# Shaping a nanobody against a Sel1 repeat protein

The target is a Sel1 repeat protein from Alphaproteobacteria, or possibly one domain of it: MSFIAQIDDQMEQIIRLVHVDRAQGLKALQRLAEQGDRSAIDFLGRYLSEEEETTDLALPWLRKADEFASPDAAWNLAMIARGRGSVDEMRHWIDRAADLGEEDAAAIRENNYDVDAFLASLSE

The starting binder is a 116-residue nanobody: QLQLVESGGGLVQAGGSLRLSCTASGSTGSMGWFRQGPGKEREFVAYIFLRDGSTYYADSVKGRFTISRDNAKNTLYLQMNSLKSEDTAVYYCAAIPRDNPSETVWGKGTRVTVSS

A model of the two together, with the target as the first chain:
């Protein structure tokens, strides 16, 4: 079963609300994530990881999304580990993301975990 | 103050294609496209995360629309293929400012009309 196959109407409304009224949107998103909604867990973890000051709050949600085999959550955990200088942890999460079908992670693993080279190729 | 300017809207026949652009005046975090059809609430269309470039799509557009970003031009795109009359709407670009993530910035919108 794919982790993120669909975003239903409730989740679409929450994504809209996050951008119209952030406080109310995050409250609704967190409530849905606490209820175990996979899309909400994945979105909340990735949303909180966009800024350094909320990244630590993102970690529990990203780990929960990995429990549901989210390749995007594993990718985000790899990028967080990379930014913190934790090379062994970064490689672990790149392997995990690749095993879950994340194509960029698979390419990076095949190129000796050279994340910098991969990211540079995207700006061309 | 961050500003977003959309362009690329217009009249197109059903089955046709359009590409929308949204140029940001400054650094953004995640960005997205939303739309508001006649007599309807503004609804989510597509979203792209800054850190990993991953994307989310509303079920109604999945497989037909592609969101992308050109970081060098600070521009968000929406490639719309296989357009349907129900895609008729004003399309809005939204972005989260890097320095104020609690306040979403919206563009003025660009109108897309799909004729049968």
């Amino acid at each position: 079963m794919s982790f993120i196959a669909q975003i239903d109407d409730q989740m679409e409304q929450i994504i809209r609300l996050v951008h119209v009224d952030r406080a109310q949107g995050l409250k609704a998103l967190q409530r849905l994530a606490e209820q175990g909604d996979r899309s909400a867990i994945d979105f909340l973890g990735r949303y909180l990881s966009e800024e350094e000051e909320t990244t630590d709050l993102a970690l529990p949600w990203l780990r929960k999304a990995d429990e549901f085999a989210s390749p995007d959550a594993a990718w985000n955990l790899a990028m967080i580990a990379r930014g913190r200088g934790s090379v062994d942890e970064m490689r672990h999460w790149i392997d995990r993301a690749a095993d879950l079908g994340e194509e960029d992670a698979a390419a990076i693993r095949e190129n000796n975990y050279d994340v910098d080279a991969f990211l540079a190729s995207l700006s061309e | 103050q961050l500003q977003l300017v959309e362009s690329g809207g217009g009249l197109v026949q059903a089955g046709g294609s359009l590409r929308l652009s949204c140029t940001a005046s400054g650094s953004t975090g995640s960005m997205g496209w939303f739309r508001q059809g006649p007599g309807k609430e503004r609804e989510f269309v597509a979203y792209i995360f800054l850190r990993d470039g991953s994307t989310y799509y509303a079920d109604s557009v999945k497989g037909r629309f592609t969101i992308s970003r050109d970081n060098a031009k600070n521009t968000l795109y929406l490639q719309m293929n296989s357009l349907k009359s129900e895609d008729t709407a004003v399309y809005y670009c939204a972005a989260i400012p890097r320095d104020n993530p609690s306040e979403t910035v919206w563009g003025k919108g660009t109108r897309v009309t799909v004729s049968s």

The site is mostly helical and mixes charged side chains with nonpolar patches. Every structure and every shift in binding here is computed rather than measured. Numbering is sequential along each chain, and residues belong to the binder unless assigned to the target.

Each mutant is built on and compared with the reference, the best design so far. At first that is the starting nanobody, which has no reliable pose on the target.

## The loop around positions 51 and 53, and its neighbors

G53→F is predicted to perform better than the reference. The binder now has a defined pose, with F53 against target L119 and L122. A ring can cover these leucines where glycine offers no side chain, which probably helps settle the loop. F53 is kept.

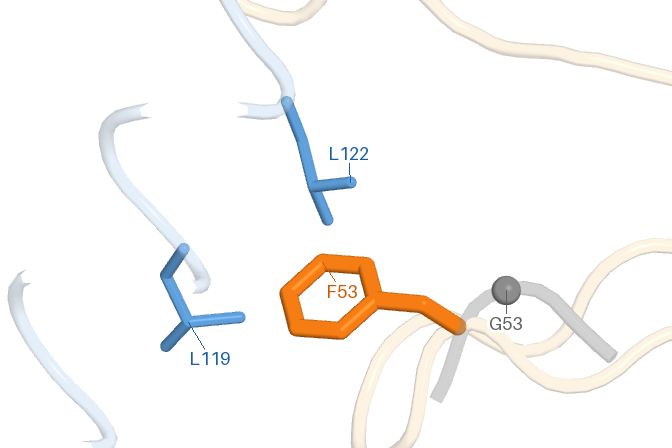
G53→F beside target L119 and L122, with the old residue gray, the new one orange and target residues blue. Only one of the repeated predictions is pictured each time, with dashes for its possible hydrogen bonds; only those that persist from model to model count as bonds in the text.

R51→S with F53→G behaves in the prediction as a severely compromised binder, with no dependable pose. Besides removing the ring, it takes away an arginine that forms a salt bridge with target E52 and lies against target M79 and I80. Either loss could matter.

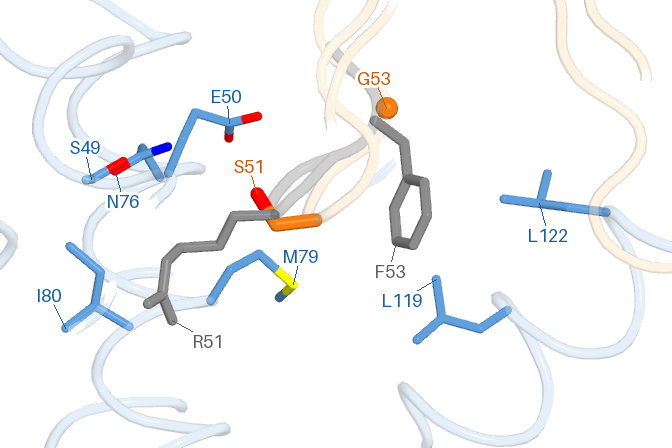
R51→S and F53→G laid onto the earlier pose, near target E50, M79, I80, L119 and L122.

Next come G29→A and S102→E. Predicted verdict: a gain. A29 only grazes target E50 and E51, while E102, like the serine before it, hardly reaches target R22. Binder Y47 even loses its hydrogen bond to target H19, so the contacts don't explain the result. Both changes carry forward.

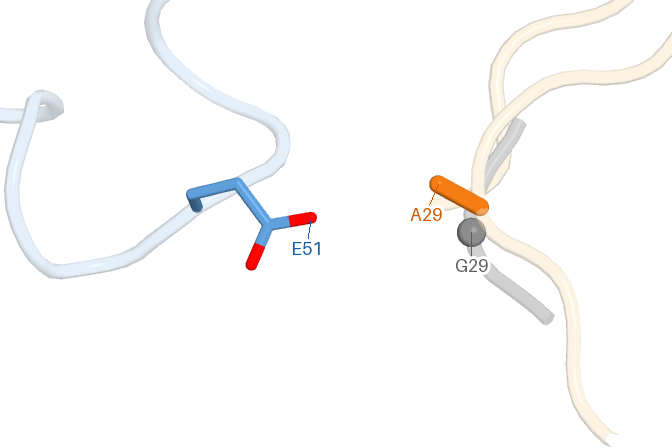
G29→A beside target E51.

Combining R51→S, F53→G and R98→A weakens modelled binding. S51 hydrogen-bonds to target R46 and E50, but the leucine contacts disappear, as do the salt bridges from R51 to target E52 and from R98 to target E51. Serine's bonds seem too little compensation.

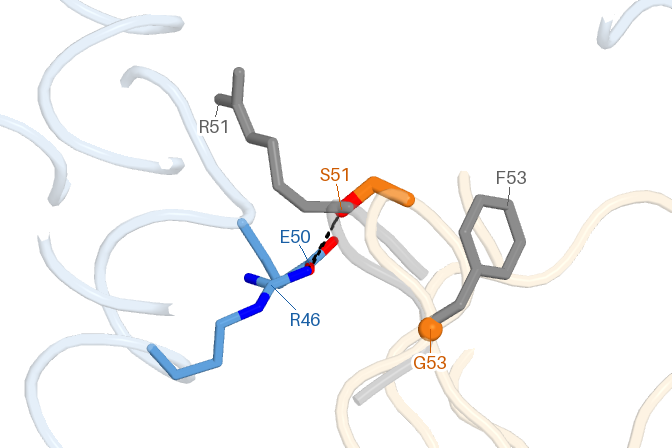
R51→S and F53→G near target R46 and E50, with the old binder laid onto the new pose.

With R51→P, the binder's hold is expected to loosen sharply, and no clear pose remains. Proline lacks arginine's charge and reach, and it may also distort a backbone that hydrogen-bonds to target E50.

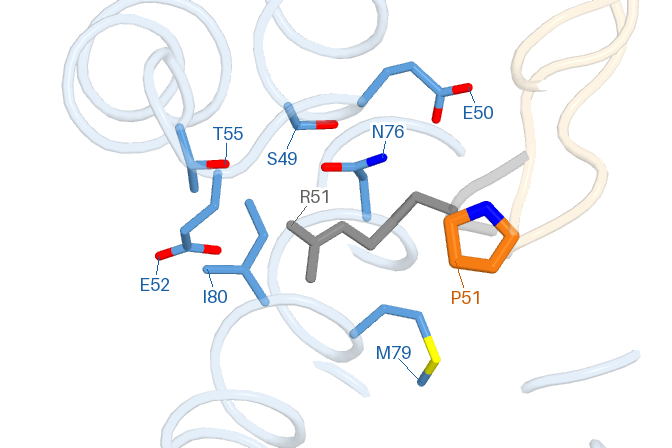
R51→P laid onto the earlier pose, near target S49, E50, E52, M79 and I80.

## The face spanning target H19, F43 and E50

Y56→F with T104→S is predicted to outperform the reference. F56 stays against target I15 and F43 and adds target M11, a fittingly nonpolar neighbor. S104 keeps the hydrogen bond to target H19's backbone and also bonds to its side chain. The credit can't be divided, and both join the reference.

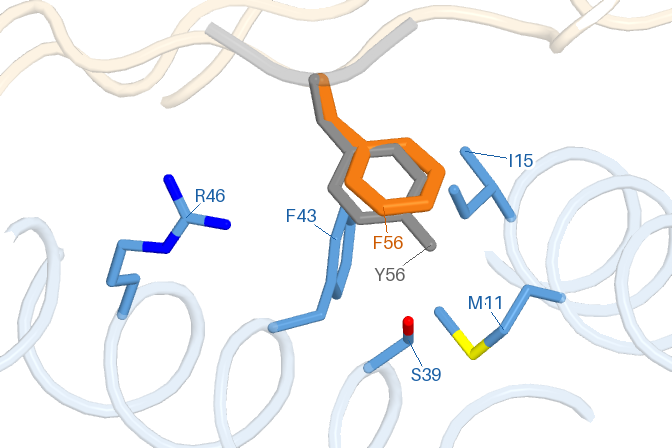
Y56→F among target M11, I15, S39, F43 and R46.

F49→V with R98→G is modelled as a much poorer binder that cannot be placed reliably. In the reference, F49 nestles among target F43, R46, Y47 and E50, and R98 bonds to the backbone of target E50. Valine may underfill that space, though the missing arginine could also contribute.

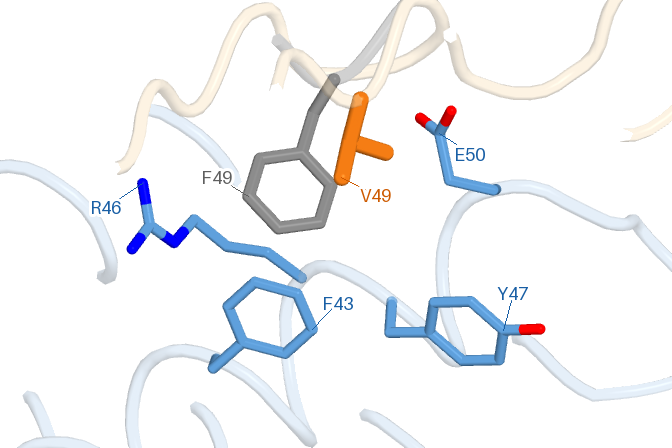
F49→V laid onto the earlier pose, among target F43, R46, Y47 and E50.

For R51→W with D52→W, the computed verdict is a loss. W52 preserves aspartate's contacts with target W75, N76 and M79. W51 stays by target E50 but gives up target S49, T55, M79 and I80, suggesting that a rigid ring cannot follow arginine's path.

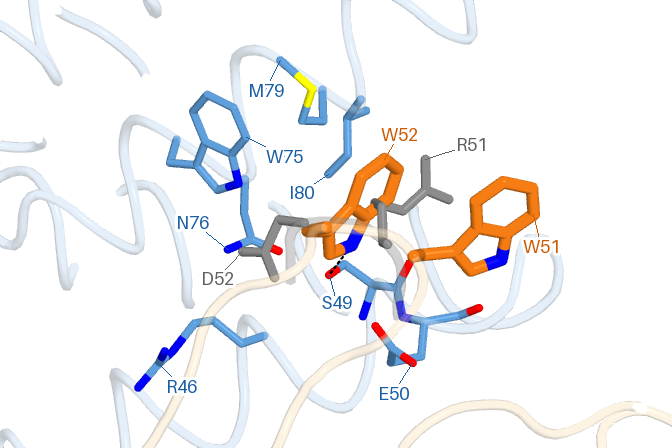
R51→W and D52→W near target E50, W75, N76, M79 and I80.

Together, R51→S and E102→S greatly weaken predicted binding. S51 contacts only target E50, and S102 loses the salt bridge that E102 makes with target R22 in the current reference. Both serines seem too short to replace the charged side chains.

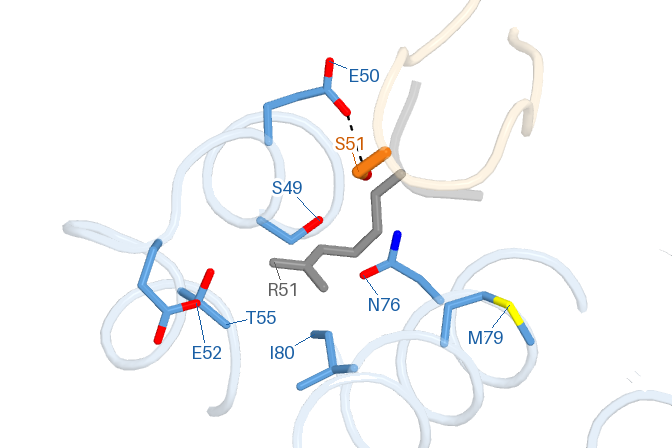
R51→S near target S49, E50, E52, M79 and I80.

With S104→I in place, the modelled grip loosens. Isoleucine still rests on target H19, but serine's hydrogen bonds to that residue vanish. The position appears to need a hydroxyl more than nonpolar bulk.

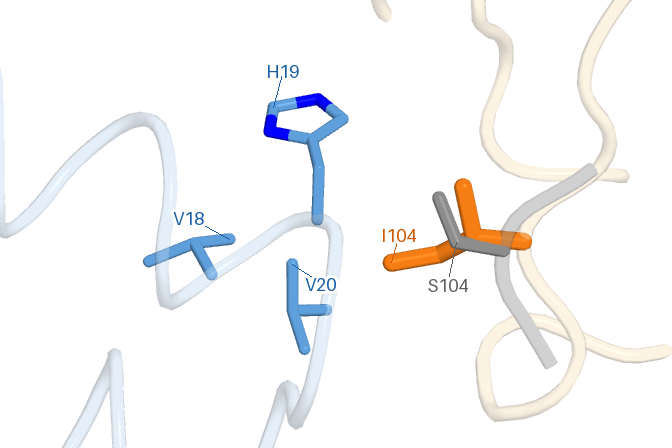
S104→I beside target V18, H19 and V20.

F53→G with F56→Y is predicted to perform worse than the reference. Y56 reaches target A5, I7 and R46 and bonds to the backbone of target S39, while G53 abandons target L119 and L122. The uncovered leucines are a plausible cause, though the pair doesn't isolate it.

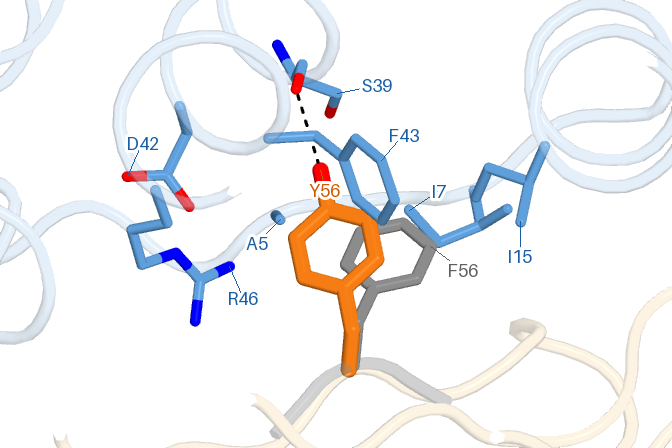
F56→Y among target A5, I7, I15, S39, F43 and R46.

## Along binder positions 49 to 56

R51→S alone behaves as a compromised binder in the prediction. Serine bonds to target E50 but no longer reaches target S49, T55, M79 or I80. The drop is smaller than when E102→S accompanies it, which suggests E102 makes its own contribution.

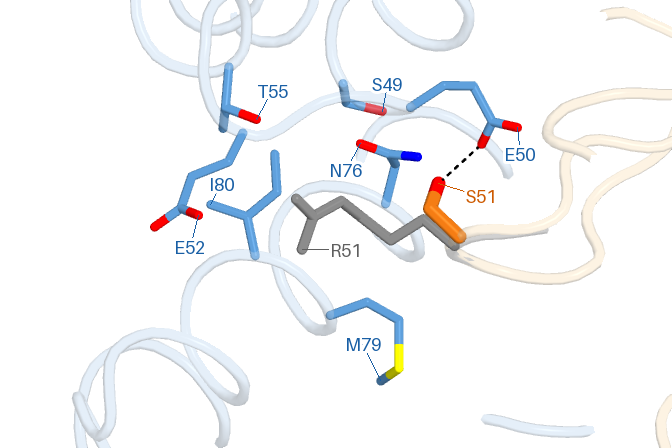
R51→S with target S49, E50, T55, M79 and I80.

For F53→V, the predicted verdict is a loss. Valine touches target L122 but misses target L119. Being hydrophobic is apparently not enough here without the ring's reach.

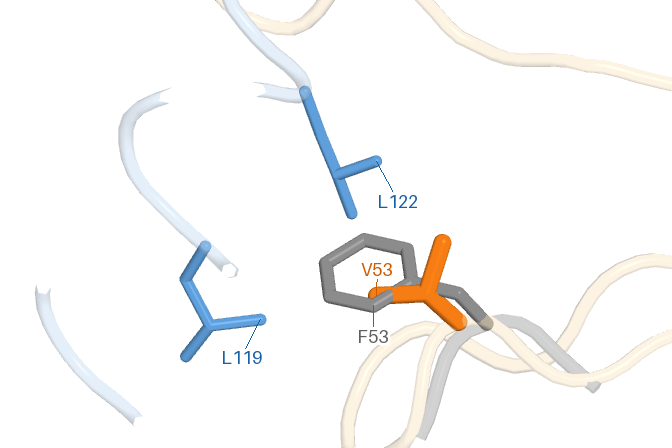
F53→V beside target L119 and L122.

What F49→Y does to computed binding is weaken it drastically, leaving no trustworthy pose. The only addition is a hydroxyl. The space among target F43, R46, Y47 and E50 may lack room for it, or bury it without a partner.

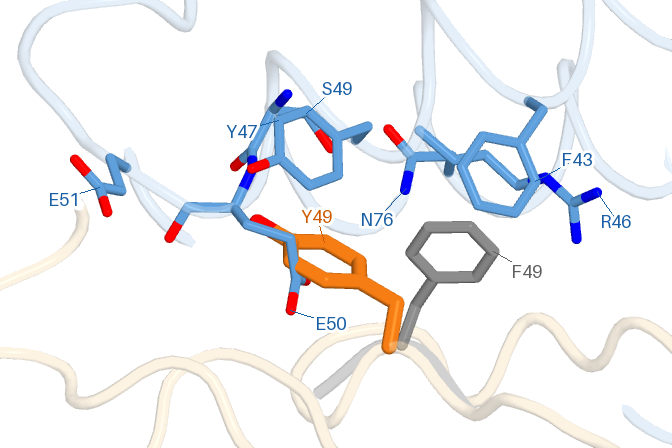
F49→Y laid onto the earlier pose, among target F43, R46, Y47 and E50.

Given S54→T, F56→Y and S104→T together, the hold is expected to tighten. T54 keeps serine's hydrogen bond to target R46 and adds packing against target F3 and R46, plausibly through its extra methyl group. Y56 and D52 also engage target R46, and binder T55 pairs backbones with target F3. T104 trades its bond to target H19's side chain for one to target R22. All three changes are kept, with none singled out.

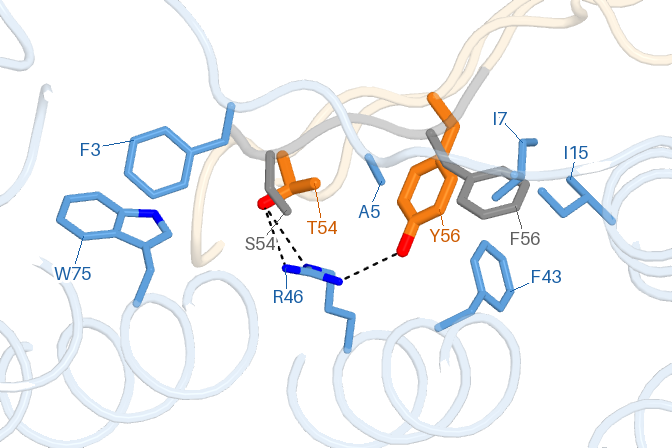
S54→T and F56→Y near target F3, A5, I7, I15, F43 and R46.

## Around target H19 and E51

S30→E with Y47→S is predicted to fare far worse than the reference, with no settled pose. Binder Y47 normally lies on target H19 and F43, while S30 sits against target E50. Losing the ring and placing like charges together could both hurt.

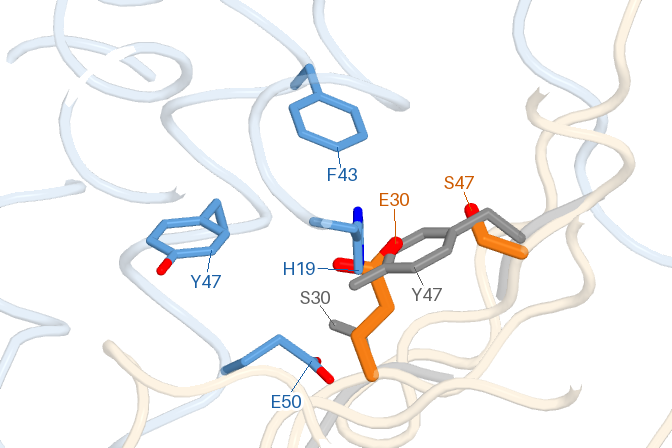
S30→E and Y47→S laid onto the earlier pose, near target H19, F43, Y47 and E50.

Y47→T with T104→Y is modelled as a weaker binder. T47 only brushes target H19, where tyrosine packs and hydrogen-bonds. Y104 rests on target V18 and H19 but loses threonine's bonds to target H19 and R22, perhaps because its hydroxyl sits too far out.

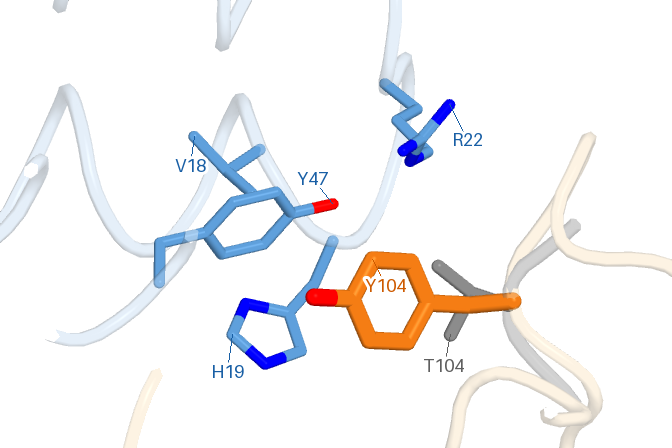
T104→Y near target V18, H19, R22 and Y47.

For D99→N, the computed verdict is neutral. Aspartate has no consistent target contact and asparagine only skims target E51, so this charge seems to matter little. The reference keeps D99.

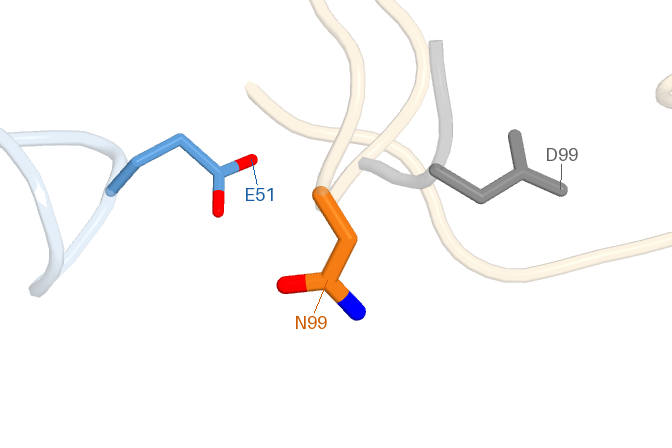
D99→N beside target E51.

## What the whole interface asks for

The best design carries G29→A, G53→F, S54→T and S102→E, and is predicted to bind far better than the start, with a confidently modelled interface: QLQLVESGGGLVQAGGSLRLSCTASGSTASMGWFRQGPGKEREFVAYIFLRDFTTYYADSVKGRFTISRDNAKNTLYLQMNSLKSEDTAVYYCAAIPRDNPEETVWGKGTRVTVSS

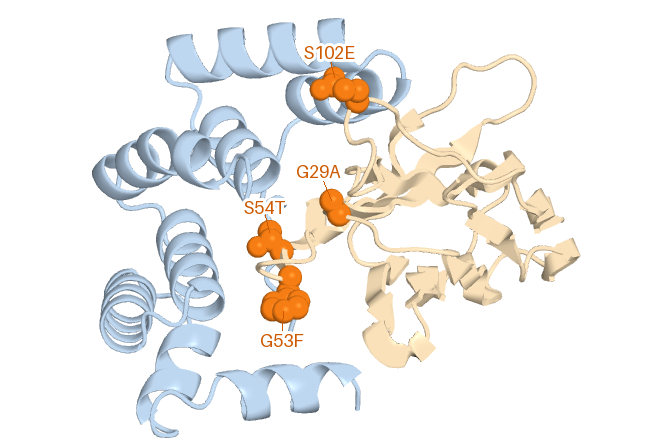
The final complex, with the target pale blue, the binder pale orange and side chains that differ from the start as orange spheres.

The predictions favor an interface built on binder positions 49 to 56. They prefer phenylalanine at 49, among target F43, R46, Y47 and E50, and again at 53, against target L119. At 51 they favor arginine, which can lie along target M79 and I80 while bringing positive charge to target E52. T54 and Y56 do well together around target R46, although phenylalanine at 56 also appears in an improved mutant.

Near target H19, the predictions favor a small hydroxyl-bearing residue at 104, either serine or threonine. Tyrosine at 47 and glutamate at 102 also look worth keeping, though that evidence comes from combined changes.

The clearest things to avoid are serine or proline at 51, an added hydroxyl at 49, a smaller side chain at 53 and a purely nonpolar one at 104.